Minibinder variants against Peptidase S1

The target is Peptidase S1 from Pseudomonadota.

Target sequence: MPHLVSAAAAALVLLAASSAQACPNWQAAPSFGQIELWAGFTPDPYVRNITAGGRYDLARCFGSAGWGGSVAASPDFDLYWRGNSSQLTIAVQSSWDTVLLVNAPDGQWYYSDDVRGTNPAITFQNPQQGLYDIWIGAYGGGRGLPGQLIITELPY

Starting binder sequence: QNFSKAESERLTAIITAALRNQGYEVLAVEFEGDRLRANVRDDRSGRDAEGFMDKRDTRNVTVRQ

A model of the two together, with the target as the first chain:
Amino acid sequence: MPHLVSAAAAALVLLAASSAQACPNWQAAPSFGQIELWAGFTPDPYVRNITAGGRYDLARCFGSAGWGGSVAASPDFDLYWRGNSSQLTIAVQSSWDTVLLVNAPDGQWYYSDDVRGTNPAITFQNPQQGLYDIWIGAYGGGRGLPGQLIITELPY
Amino acid sequence: QNFSKAESERLTAIITAALRNQGYEVLAVEFEGDRLRANVRDDRSGRDAEGFMDKRDTRNVTVRQ
């Protein structure tokens, strides 16, 4: 019976699934809340006070992507984008060296560490509508680092 | 505790539909404690306003200038 191959494969899949557990969990509720935005939203930029960092090392979680820094397991903030705009920027302003990690509506991961000095930004061209799960990480490690999350349709 | 993403989406859809039926363009919706708050624009006057809905009383959506 081919059962032996299926049973062994099922056991190996379970172990692999265990080891593949994503450190950032896009399904978890965001720690600093959420917002739904449409094109032309006010105020623009939208600004939210957050704290950066957490215990989960992105290099361990994403392997060879070369992404440094550490984040919480849960998203720090969720954006539901409902606009039809040519661009949308998600950025962080902090005196600390922060990183930005986003899971976009297509399920793809986006990362930024330094666009304005040590401050990250990701600009989506023709941004897909849907859920953007956002983490703000600490490049040198740590947690509780103050910063501001910025969301804007304006040039950044 | 935060609501599930599905529950948050449901509540946002309710306040959005209600505000649009009252003649407002909805520009932002955010959760604020036990209520949802929306930034809206009056379709007739173009004036900005705020909409509110208690998470537990979805039949009552109010607007404040």
């Amino acid at each position: 019976m081919p059962h032996l191959v299926s049973a062994a494969a099922a056991a190996l899949v379970l172990l692999a699934a265990s080891s593949a557990q994503a450190c950032p969990n896009w399904q978890a509720a965001p720690s600093f809340g959420q917002i739904e935005l449409w094109a032309g939203f006010t105020p623009d930029p939208y600004v939210r006070n957050i704290t950066a960092g957490g215990r989960y090392d992105l290099a361990r979680c994403f392997g060879s992507a070369g992404w440094g820094g550490s984040v919480a397991a849960s998203p720090d903030f969720d954006l539901y984008w409902r606009g039809n705009s040519s661009q949308l920027t998600i950025a962080v302003q902090s005196s600390w060296d922060t990183v930005l990690l986003v899971n976009a509506p297509d399920g793809q991961w986006y990362y930024s560490d330094d666009v304005r000095g040590t401050n990250p930004a990701i600009t989506f061209q023709n941004p897909q509508q849907g859920l953007y799960d956002i983490w703000i990480g600490a490049y040198g490690g740590g947690r509780g680092l103050p910063g501001q999350l910025i969301i804007t349709e304006l040039p950044y | 505790q935060n609501f599930s993403k599905a529950e948050s989406e449901r509540l946002t859809a309710i306040i959005t539909a209600a505000l649009r039926n009252q003649g407002y363009e909805v520009l932002a919706v955010e959760f604020e404690g036990d209520r949802l708050r929306a930034n809206v624009r009056d379709d007739r006057s173009g004036r900005d306003a705020e909409g509110f809905m208690d998470k537990r009383d979805t039949r009552n959506v109010t607007v404040r200038q």

Every structure and binding outcome here is a prediction from a modeled interface, not a measurement.

1. Does the mutation A28R weaken binding of the starting binder, our baseline? Yes, it is predicted to weaken it greatly. Binder Ala28, in the first strand, lightly brushes target residues Ile35 through Trp38. With arginine there, the design has no reliable bound arrangement, perhaps because a long, charged side chain fits poorly so close to the target's strand.

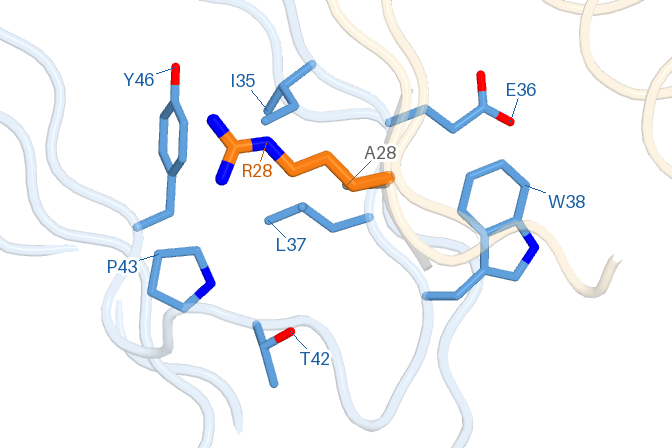
A28R, with the old side chain gray, the new one orange, and target residues including Ile35, Leu37 and Trp38 blue. Only one of the repeated predictions is pictured each time, with dashes for its possible hydrogen bonds; the text follows the consensus of the predictions, so the two can differ.

2. Say we put K5Y and E30M into the binder: gain, loss, or no real change in binding? A large predicted loss. Binder Lys5, in the first helix, forms salt bridges with target Asp78 and Asp133 and hydrogen bonds to the target backbone at Trp26 and Ala28. Tyrosine loses these, keeping only contact with target Leu131. In the binder's first strand, Met30 still lies against target Ile35 but lacks Glu30's hydrogen bond to target Tyr46. New contacts with target Glu36 apparently cannot compensate.

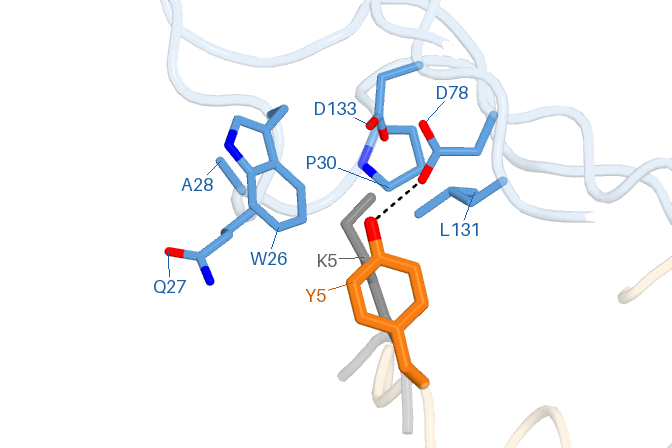
K5Y beside target residues including Trp26, Asp78, Leu131 and Asp133.

3. Does V29G compromise recognition of the target? Yes, predicted recognition is severely compromised. Binder Val29 pairs its backbone with target Glu36 and rests its side chain on target Trp38. The glycine design finds no convincing placement. Glycine removes the nonpolar side chain and may also loosen the strand.

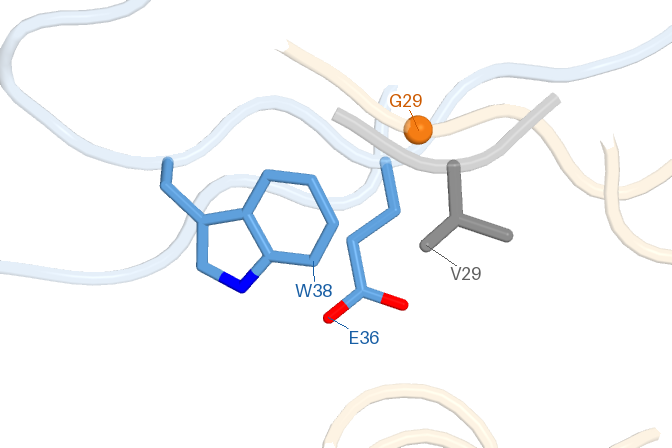
V29G with target Glu36 and Trp38.

4. Does V29E raise, lower, or preserve binding? It lowers predicted binding sharply, leaving no dependable model of the complex. Glutamate could in principle make the same backbone bond, so the likely problem is losing valine's strand-favoring, nonpolar side chain beside target Trp38.

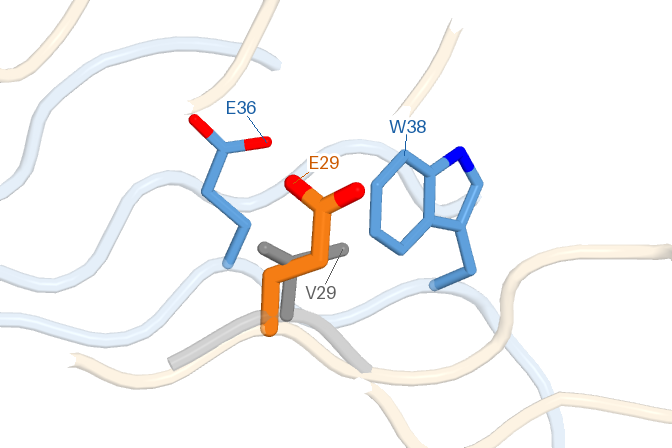
V29E near target Glu36 and Trp38.

5. How would L27A with E30A change the interaction with the target? It is expected to become much weaker. Binder Leu27 pairs its backbone with target Trp38, while binder Glu30 contacts target Ile35 and Tyr46. With both side chains shortened, the binder's placement becomes uncertain, and neither mutation can be blamed alone.

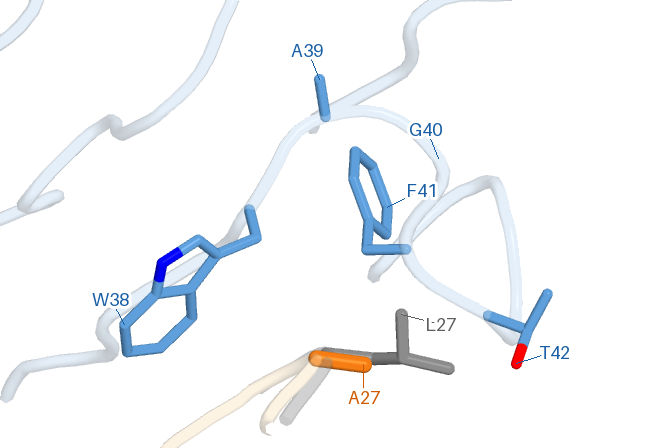
L27A with target residues Trp38 through Thr42.

6. Is K5Y alone likely to make the binder stickier toward the target? No, predicted binding is about the same, and the baseline keeps Lys5. Tyrosine gives up the salt bridges but hydrogen bonds to target Asp78 and the backbone of target Ala28, and lies against target Pro30 and Tyr80, plausibly an even trade. This suggests that the loss in design 2 comes from E30M or from the combination.

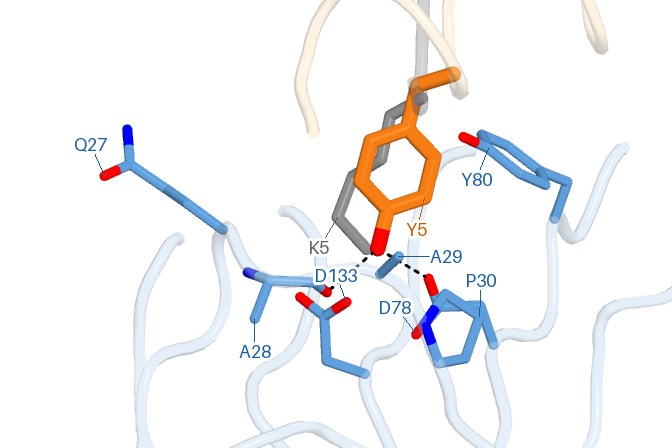
K5Y among target residues including Ala28, Pro30, Asp78 and Tyr80.

7. Does V29Y weaken binding? Yes, by a wide margin in the prediction. An aromatic ring might seem a good partner for target Trp38, but no trustworthy complex emerges. Taken with glycine and glutamate, this suggests that binder position 29 suits valine's compact, branched shape.

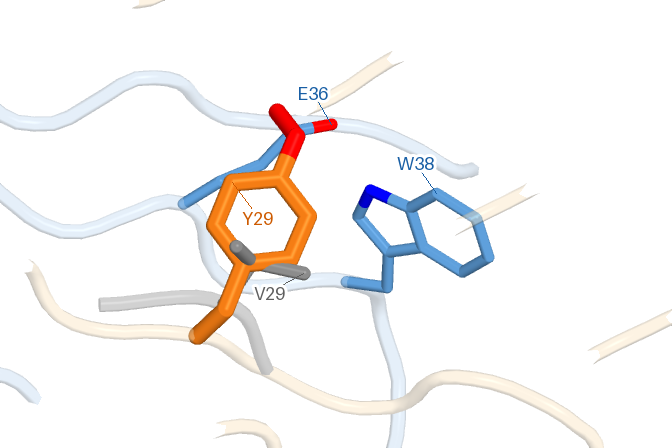
V29Y alongside target Glu36 and Trp38.

8. Suppose the binder carries A28L and V29K: gain, loss, or no real change? A heavy loss in predicted binding. Both mutations enlarge side chains where the binder's strand meets target Glu36 and Trp38, and the design has no clear docking position. Losing Val29 could be enough, though Leu28 may contribute.

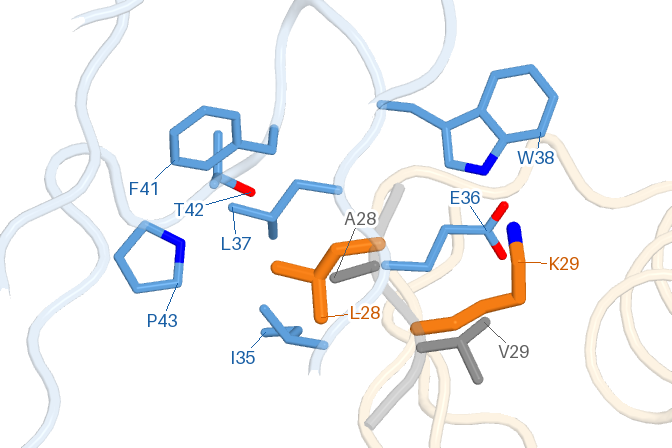
V29K and A28L with target residues including Ile35, Glu36, Leu37 and Trp38.

9. Do V26I and A28V together compromise recognition? Yes, modeled recognition is poorer. Binder Ile26 rests on target Trp38 as valine does, and binder Val28 makes fuller contact than alanine with target Ile35 and Leu37. Binder Val29 gains packing against target Glu36, but binder Glu30 loses its packing against target Tyr46. The added bulk may shift the strand.

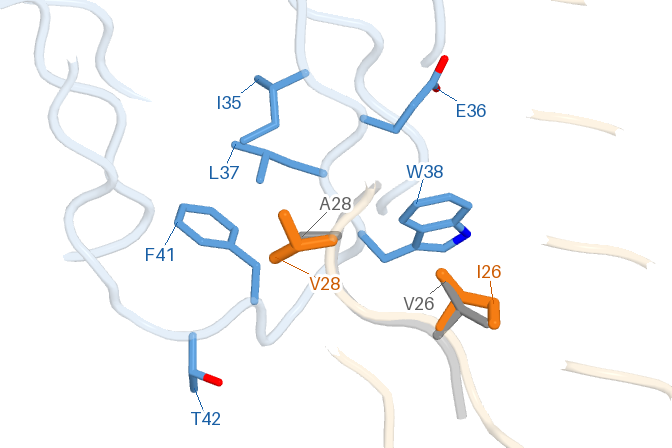
A28V and V26I with target residues including Ile35, Leu37 and Trp38.

10. Do F3L and T12S raise, lower, or preserve binding? They raise predicted binding, and this design becomes the baseline. In the binder's helix, Ser12 hydrogen bonds to target Glu36, where threonine simply packs. In a binder loop, Leu3 only grazes the target, much like phenylalanine. The hydroxyl's bond to an acidic residue is a plausible explanation, but neither mutation is tested alone.

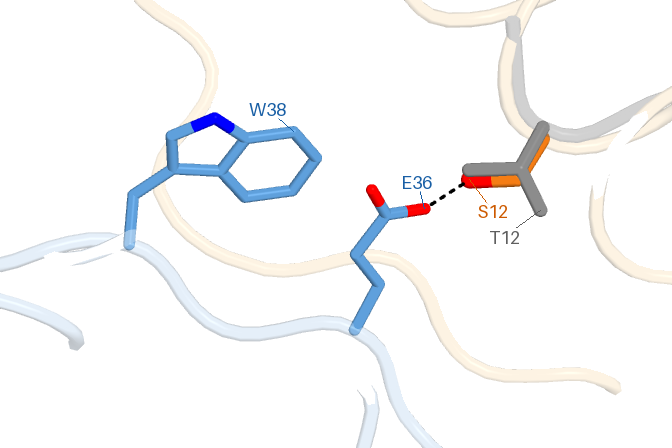
T12S with target Glu36 and Trp38.

11. How would A28Y change the interaction? It is predicted to weaken it. Where binder Ala28 makes only glancing contact, tyrosine presses against target Ile35, Leu37, Thr42, Pro43 and Tyr46. Those added contacts do not explain the loss. Every design that enlarges this residue fares worse, so a small side chain may let the strands pair more comfortably.

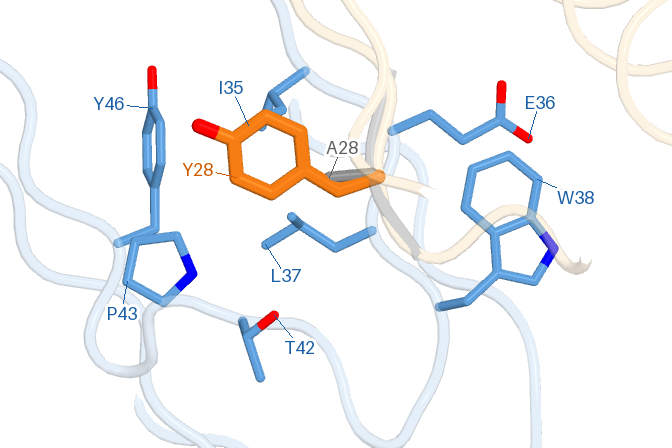
A28Y among target residues including Ile35, Leu37, Pro43 and Tyr46.

12. Are K5R and D48L likely to make the binder stickier? Yes, it is predicted to be stickier, and both join the baseline. Binder Arg5 keeps lysine's salt bridges to target Asp78 and Asp133 and adds a hydrogen bond to the backbone of target Gln27, consistent with arginine's extra donor groups. Leu48, in the binder's third strand, removes a negative charge and just reaches target Thr42, whereas aspartate has no lasting contact. Either mutation may contribute.

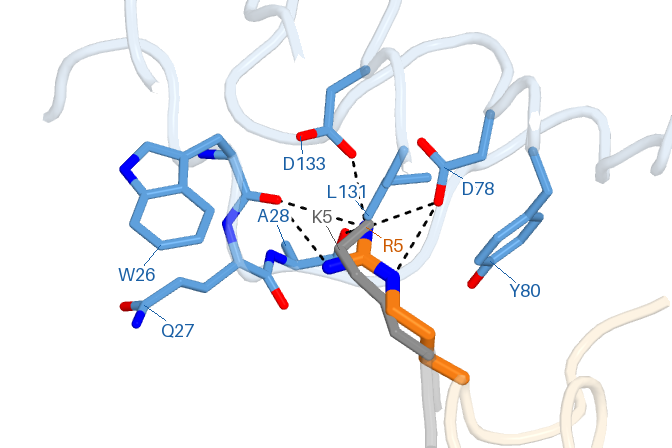
K5R with target residues including Gln27, Asp78 and Asp133.

13. Do R5K and T16R weaken binding? Yes, computed binding falls. Binder Lys5 retains the salt bridges but here makes no hydrogen bonds to the target backbone, and binder Glu9 loses its hydrogen bond to target Tyr80. Further along the helix, Arg16 touches target Trp38 as threonine does, but brings positive charge near target Arg82. Both lost bonds and repulsion could matter.

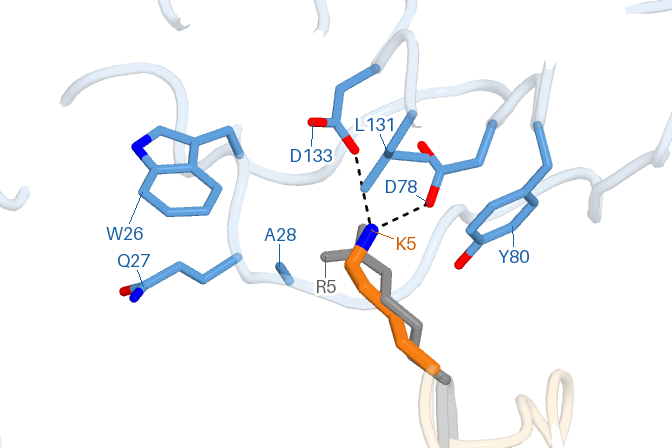
R5K with target residues including Trp26, Asp78, Tyr80 and Asp133.

14. Say we build S8F into the binder: gain, loss, or no real change? A predicted gain, which is carried into the baseline. Binder Ser8, in the helix, hydrogen bonds to target Gln34, whereas phenylalanine spreads across target Gln34, Ile35, Glu36 and Tyr80. Binder Leu3 gains a backbone hydrogen bond to Gln34, while binder Phe31 loses contact with it. Covering this patch with a ring probably outweighs the lost interactions.

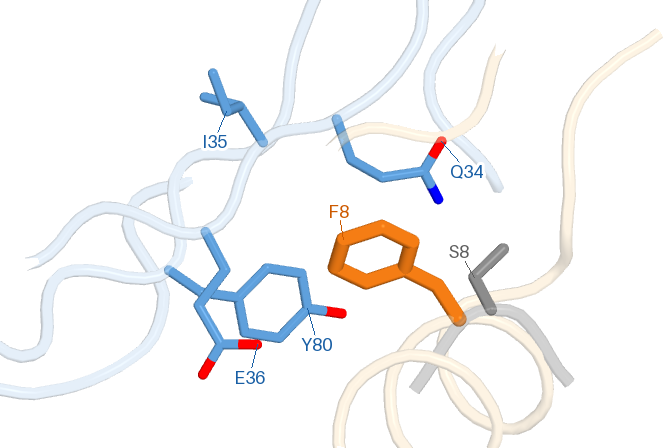
S8F with target Gln34, Ile35, Glu36 and Tyr80.

15. Do L27R and L48I compromise recognition? Yes, recognition is expected to suffer. Binder Arg27 keeps the backbone pairing with target Trp38 and adds a hydrogen bond to the backbone of target Gly40. Binder Ile48, like leucine, skims target Thr42, and binder Asn39 shifts its hydrogen bond from that residue's backbone to its side chain. These changes do not clearly explain the loss.

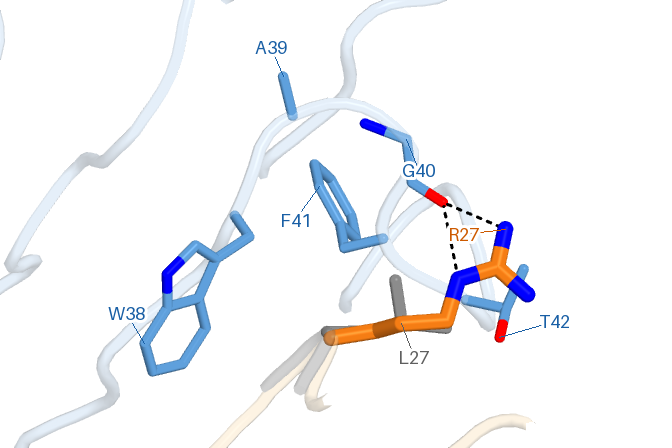
L27R beside target residues Trp38 through Thr42.

16. Do E9F and L27A raise, lower, or preserve binding? They lower predicted binding. In the binder's helix, Phe9 still lies against target Tyr80 but cannot make glutamate's hydrogen bond to it. Binder Ala27 retains the backbone bond to target Trp38 and gains contact with target Phe41. Losing either the hydrogen bond or leucine's bulk could be responsible.

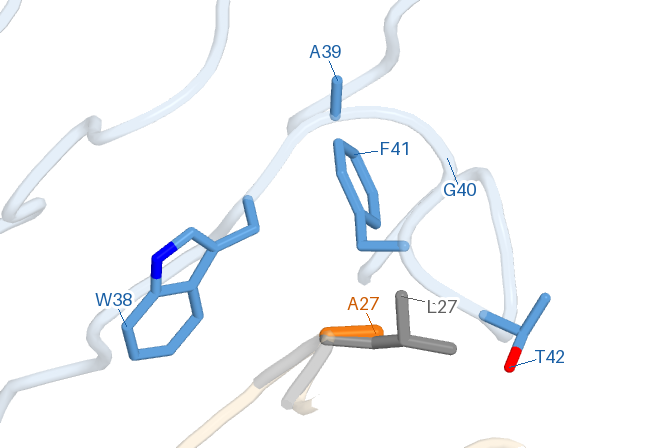
L27A near target Trp38, Ala39, Gly40, Phe41 and Thr42.

The best overall is design 14, which carries F3L, K5R, S8F, T12S and D48L. Its interface is confidently modeled, and it is predicted to bind far better than the starting binder.

Final sequence: QNLSRAEFERLSAIITAALRNQGYEVLAVEFEGDRLRANVRDDRSGRLAEGFMDKRDTRNVTVRQ

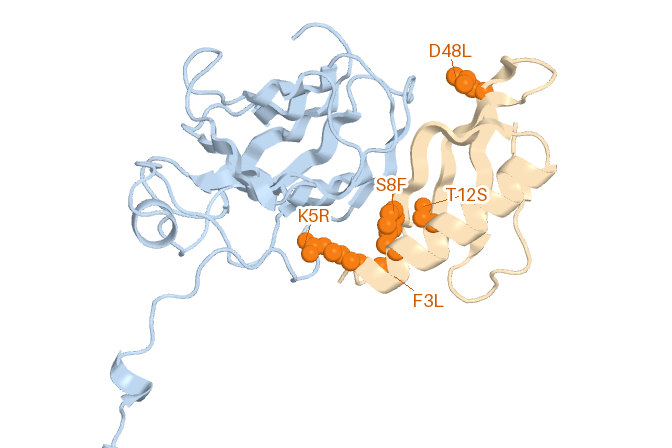
The whole final complex, with the target pale blue, the binder pale orange and side chains that differ from the start as orange spheres.

The predictions favor a binder strand whose backbone pairs with target Trp38 and Glu36 through positions 27 and 29. Along it, they favor valines at 26 and 29 against Trp38, a small alanine at 28, and glutamate at 30 for target Tyr46. Leucine at 27 also appears preferable, although positions 26, 27 and 30 change only alongside other mutations.

On the binder's helix, they favor arginine at 5 for target Asp78 and Asp133, an aromatic ring at 8, glutamate at 9 for target Tyr80, and serine at 12 for target Glu36. Of these, only Phe8 has its benefit shown in isolation. The predictions argue against replacing binder Val29 with glycine, a charged residue or a large ring, against enlarging binder Ala28 even when that adds contacts, and, more tentatively, against positive charge near target Arg82.